Engineer: The target is a CHAT domain-containing protein from a Chloroflexota bacterium: MTGRFDDTLIIISGCQSLNTLDLAQAFVERGASAVVGWDDWVDLTHNDKATLYLLFALSVERLTIKEAVEETMAQIGPDPTYKSVLTYYPPERGNETLWTISP

The starting nanobody, numbered sequentially along its chain, is: QVQLVESGGGLVQAGGSLRLSCAASGRTIIDYVMAWFRQAPGKEREFVAAVVSGGDSLYADSVKGRFTISRDNAKNTVFLQMNSLKPEDTAVYYCAALPLIFDRSSGRGPFYWGQGTQVTVSS

Analyst: Every structure and every effect on binding discussed here is computed rather than measured.

Engineer: The first step is R104->K in the binder's CDR3. Is it predicted to be better, worse or a tie?

Analyst: R104 pairs its backbone with target D7, forms salt bridges with target D7 and E96, rests on target L98 and hydrogen-bonds to the backbone of target T97. With lysine, the prediction is worse. No reliable pose emerges, so the loss of arginine's branched polar network is only a possible cause.

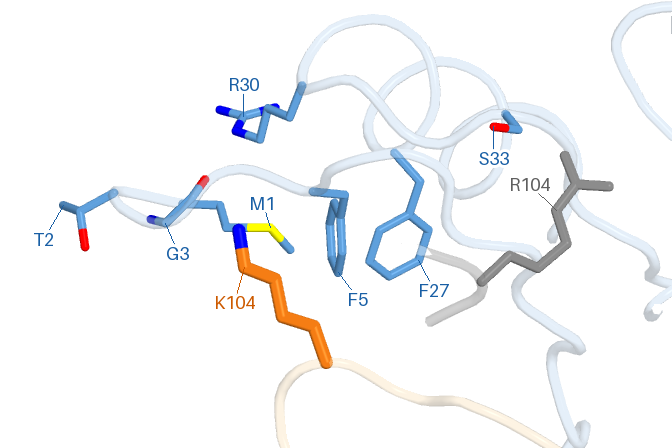
R104->K overlaid on the earlier pose near target F5, F27 and R30, with the old side chain gray, the new one orange and target residues blue. Here and below, any dashes link polar atoms that lie close in one sampled model; the text counts only contacts that most of the models share.

Engineer: Binder I101 lies against target I10. Is I101->V a stronger predicted binder than the current lead, still the starting design?

Analyst: No, equivalent, so it is not kept. Valine also reaches target I10, which suggests that isoleucine's extra carbon adds little there.

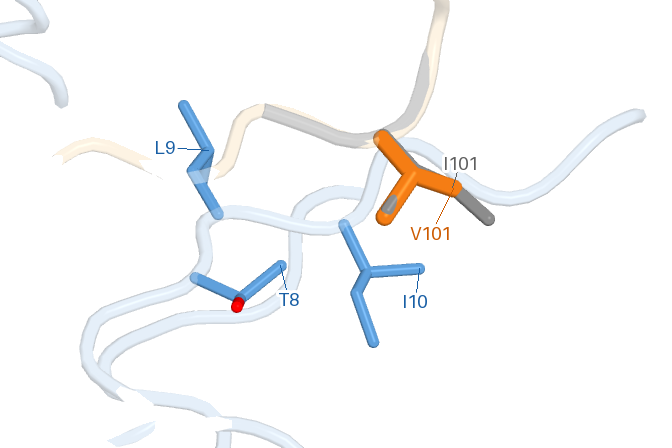
I101->V beside target T8, L9 and I10.

Engineer: Binder L100 makes a backbone hydrogen bond with target I11, in a strand. Where does L100->I stand?

Analyst: Behind the current lead in the prediction, and the variant cannot be placed with confidence. Isoleucine branches closer to the backbone and may fit this spot poorly, but there are no dependable contacts to confirm that.

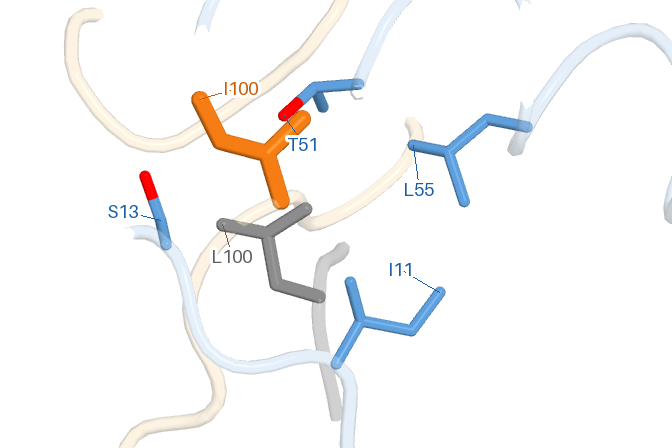
L100->I overlaid on the earlier pose, with target I11, S13, T51 and L55.

Engineer: Binder S105 only grazes target D7. How would you tag S105->Y: better, worse or tie?

Analyst: Worse, as modelled. The binding pose becomes uncertain. A large ring may be hard to accommodate beside this target loop.

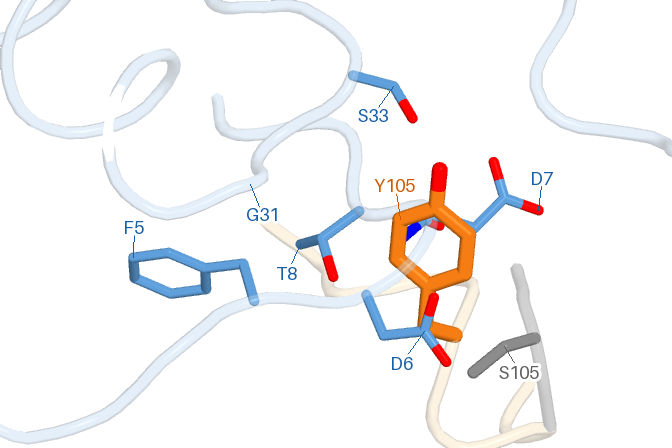
S105->Y overlaid on the earlier pose near target D6, D7 and T8.

Engineer: Does S105->H, replacing the same serine at the edge of target D7, give a stronger binder?

Analyst: No, it is predicted to be weaker, again without a trustworthy pose. Both replacements are bulky rings, so I infer that a small residue suits this position. The starting design remains the current lead.

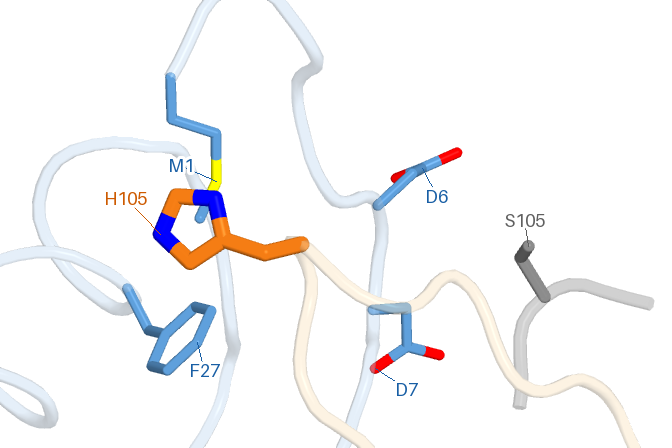
S105->H overlaid on the earlier pose near target D6, D7 and F27.

Engineer: The next step combines V52->S with R104->K. Binder V52, in CDR2, sits against target D48 and L52, and R104 has its network around target D7 and E96. Where does the pair stand?

Analyst: Ahead in predicted binding, and both mutations carry forward. Binder S52 hydrogen-bonds to target D48, as does the backbone of binder G54, and binder L100 now packs against target I11. K104 loses the salt bridges but keeps the backbone bond to target D7, and touches target I101 and S102. A hydroxyl plausibly suits an aspartate better than valine does. Since R104->K alone fares worse, serine probably drives the gain.

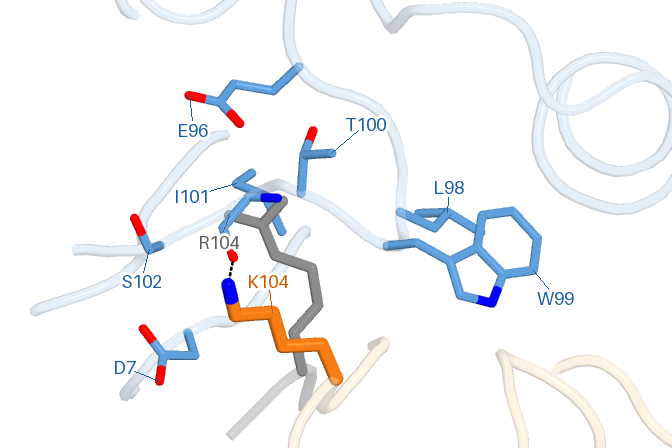
R104->K among target D7, E96, L98, I101 and S102.

Engineer: Now take L98->W with I101->V. Binder L98 touches L55 and S59 on a target helix, and binder I101 touches target I10. Better, worse or tie?

Analyst: Better by the prediction, so this becomes the current lead. W98 spreads across target L55, F56, S59 and V60, while V101 stays on target I10. Binder F102 loses contact with target I11 and L55. The ring's broader coverage of the helix is the likelier cause, since the valine mutation alone ties in the starting design.

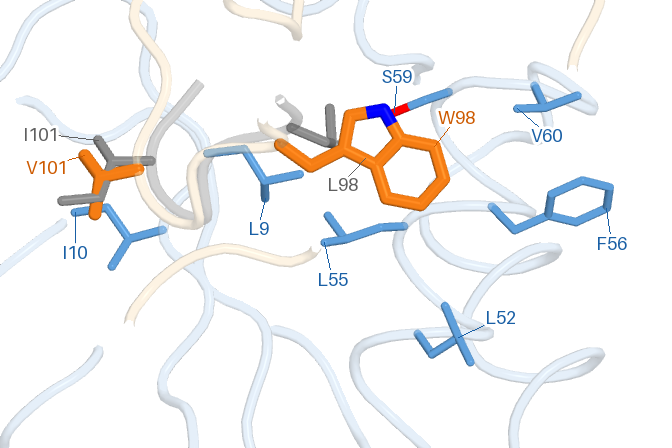
L98->W and I101->V with target I10, L55, F56, S59 and V60.

Engineer: Is S57->N with K104->Y stronger? In the current lead, binder S57 brushes target L52, and K104 hydrogen-bonds to the backbone of target W99 and I101.

Analyst: No, they are computed to be equivalent, and neither mutation stays. N57 remains marginal, Y104 leans on target L98, and binder F102 regains target L55. New packing may offset the lost hydrogen bonds.

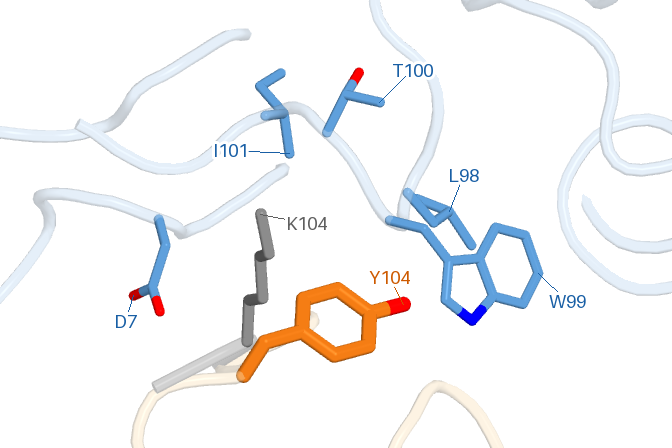
K104->Y near target D7, L98, W99 and I101.

Engineer: Binder W98 covers target L55, F56, S59 and V60. Where does W98->N fall relative to the current lead?

Analyst: Behind it in the model, so tryptophan stays. N98 keeps target L55 and hydrogen-bonds to target S59, but gives up target F56 and V60. In this design, the new bond apparently does not repay the lost packing.

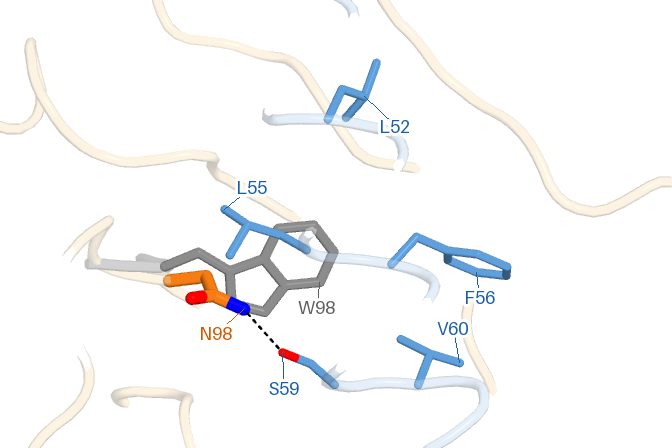
W98->N facing target L55, F56, S59 and V60.

Engineer: Tag G55->N with F111->W as better, worse or tie. Binder G55 scarcely reaches target D48, and binder F111 rests on target S59.

Analyst: The predicted tag is worse. N55 finds no lasting contact, while W111 both touches and hydrogen-bonds to target S59. These contacts do not explain the decline, and neither mutation can be blamed separately.

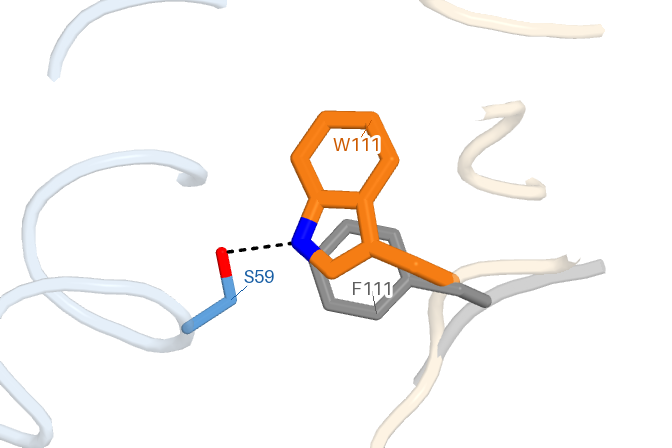
F111->W beside target S59.

Engineer: Does G54->H with F111->L bind more strongly? Binder G54 bonds to target D48 through its backbone, and F111 still sits on target S59.

Analyst: No, the predictions are equivalent, and the current lead is unchanged. H54 keeps the backbone bond and adds packing and a side-chain hydrogen bond with target D48. L111 hardly meets target S59, and binder F102 picks up target L55. Gains and losses may cancel, or both mutations may matter little.

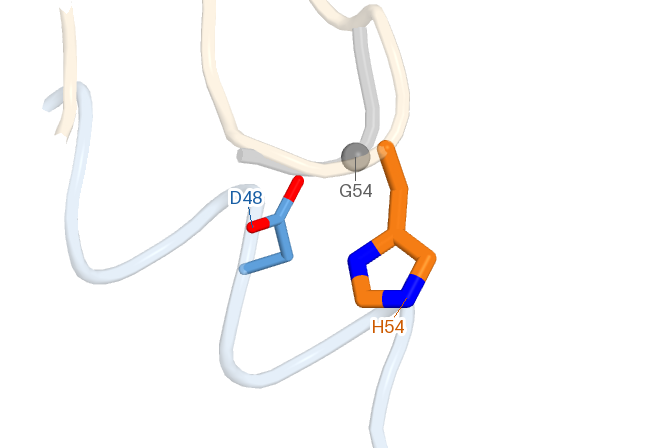
G54->H beside target D48.

Engineer: Binder V101 contacts target I10. Where does the reversal V101->I stand?

Analyst: Level with the current lead in computed binding, so valine stays. Isoleucine lies against target T8 instead. Either branched side chain seems adequate along this strand, which supports crediting tryptophan for the earlier joint gain.

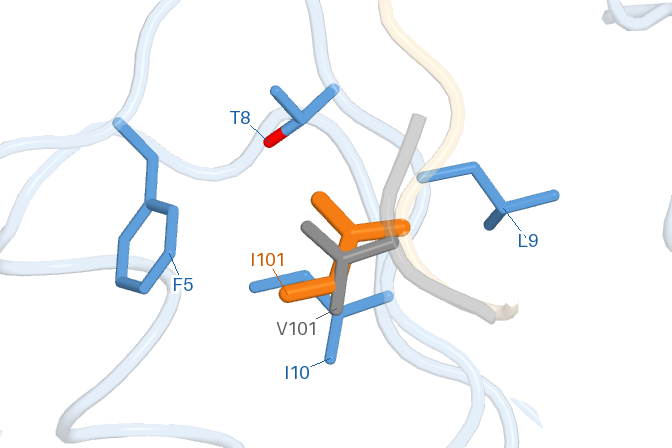
V101->I with target T8, L9 and I10.

Engineer: Binder D56, in CDR2, sits close to target D48, another negative charge. Is D56->F better, worse or a tie?

Analyst: Better in the prediction, and it joins the current lead. The binder's new F56 settles against target T45 and K49. It probably helps both by removing repulsion and by adding packing, since threonine's methyl group and lysine's long carbon chain can support a ring.

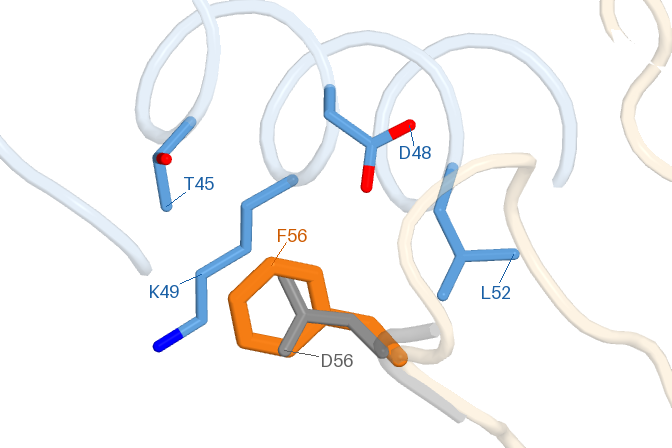
D56->F near target T45, D48, K49 and L52.

Engineer: Is F56->L with W98->D stronger? Binder F56 rests on target T45 and K49, and W98 now touches target L55, S59 and V60.

Analyst: No, it is predicted to be far weaker. L56 retains only target K49, and D98 only target L55. Binder L100 gains target T51, but binder L58 loses target Y53, and the backbone bonds from binder L100 and F102 to target I11 and L9 disappear. A charge against a largely nonpolar patch may unsettle CDR3, though the smaller residue at binder position 56 could contribute.

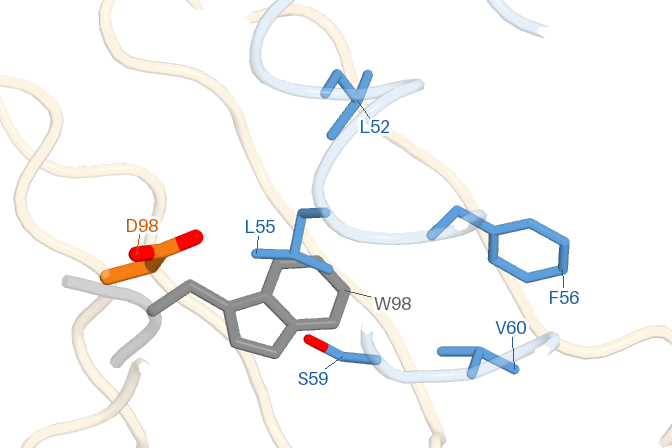
W98->D facing target L55, F56, S59 and V60.

Engineer: Where does W98->N stand when made in the current lead, with W98 on target L55, S59 and V60?

Analyst: Ahead in the prediction, so it is kept. N98 again touches target L55 and hydrogen-bonds to target S59. Binder V33 gains target T51 and binder F56 gains target D48, while binder S52 loses target L52. The only sequence difference from the earlier, unfavorable attempt is D56->F. Perhaps a smaller residue lets the binder settle differently once that ring is present, but asparagine's own contacts do not explain the reversal.

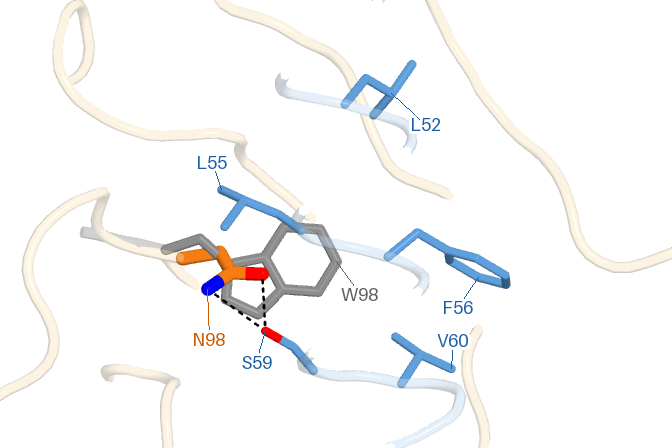
W98->N with target L52, L55, S59 and V60.

Engineer: Binder K104 pairs its backbone with target D7 and touches target D7 and I101. Is K104->R better, worse or a tie?

Analyst: A predicted tie, so lysine stays. Arginine restores the salt bridges to target D7 and E96, touches target L98, and hydrogen-bonds to target S33 and the T97 backbone. It also approaches the positive target R93. That repulsion, plus the cost of shedding water from charged groups, may cancel the benefit.

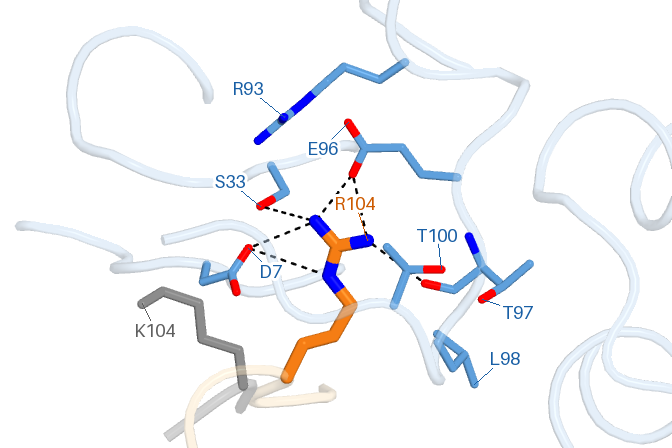
K104->R among target D7, S33, R93, E96 and T97.

Engineer: Is S52->H with L100->Y a stronger binder? Binder S52 hydrogen-bonds to target D48, while L100 bonds to the backbone of target I11 and packs against target I11 and L55.

Analyst: No, far weaker as modelled. H52 still bonds to target D48 and presses on target T51 and L52. Y100 keeps its backbone bond, but its side chain moves to target T51. Binder F56 gains target L52 and Y53, yet binder V33 loses target T51, and binder S53 and G54 lose their backbone bonds to target D48. The added bulk may displace CDR2, though the two mutations' effects cannot be separated.

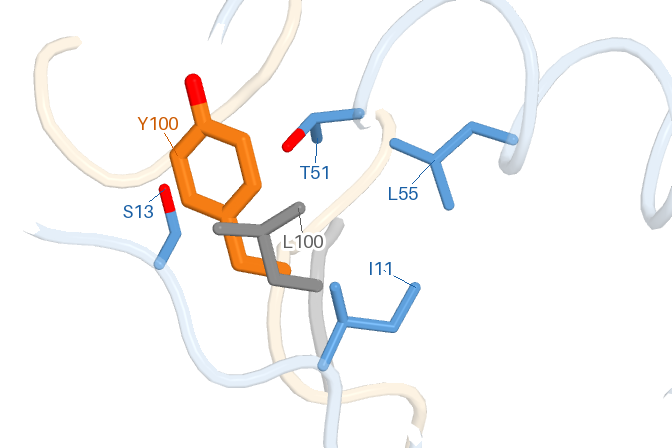
L100->Y with target I11, S13, T51 and L55.

Engineer: Which design is best overall?

Analyst: The one carrying V52->S, D56->F, L98->N, I101->V and R104->K. It is predicted to bind far better than the start, with a confidently modelled interface. Its sequence is: QVQLVESGGGLVQAGGSLRLSCAASGRTIIDYVMAWFRQAPGKEREFVAAVSSGGFSLYADSVKGRFTISRDNAKNTVFLQMNSLKPEDTAVYYCAANPLVFDKSSGRGPFYWGQGTQVTVSS

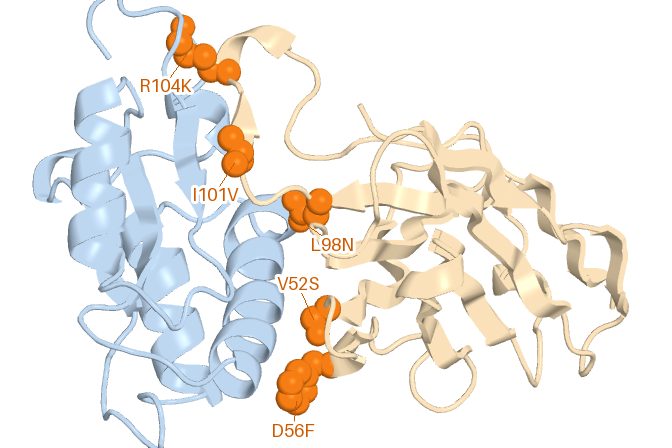
The whole final complex, with the target pale blue, the binder pale orange and side chains that differ from the start shown as orange spheres.

Engineer: What does this target want from a binder?

Analyst: The predictions favor a CDR3 whose backbone at positions 100, 102 and 104 pairs with target I11, L9 and D7. On the binder, that goes with leucine at 100, valine or isoleucine at 101, phenylalanine at 102 and a small serine at 105. Lysine and arginine serve equally at 104 in the final design, though the start prefers arginine.

Around target D48, they favor a small hydrogen-bonding side chain at binder position 52, backbone bonds from 53 and 54, and an aromatic ring in place of an acid at 56. Binder V33, F37, F47, L58, P110 and F111 supply the surrounding packing on the target's helices. At binder position 98, tryptophan is preferred while 56 is aspartate, and asparagine once it is phenylalanine, so these positions should be judged together.

The predictions argue against rings at binder position 105 and isoleucine at 100. The largest losses come from paired mutations: an acid at 98 with leucine at 56, and added bulk at both 52 and 100. Both cost backbone hydrogen bonds, which appear more worth preserving than extra side-chain contacts are worth adding.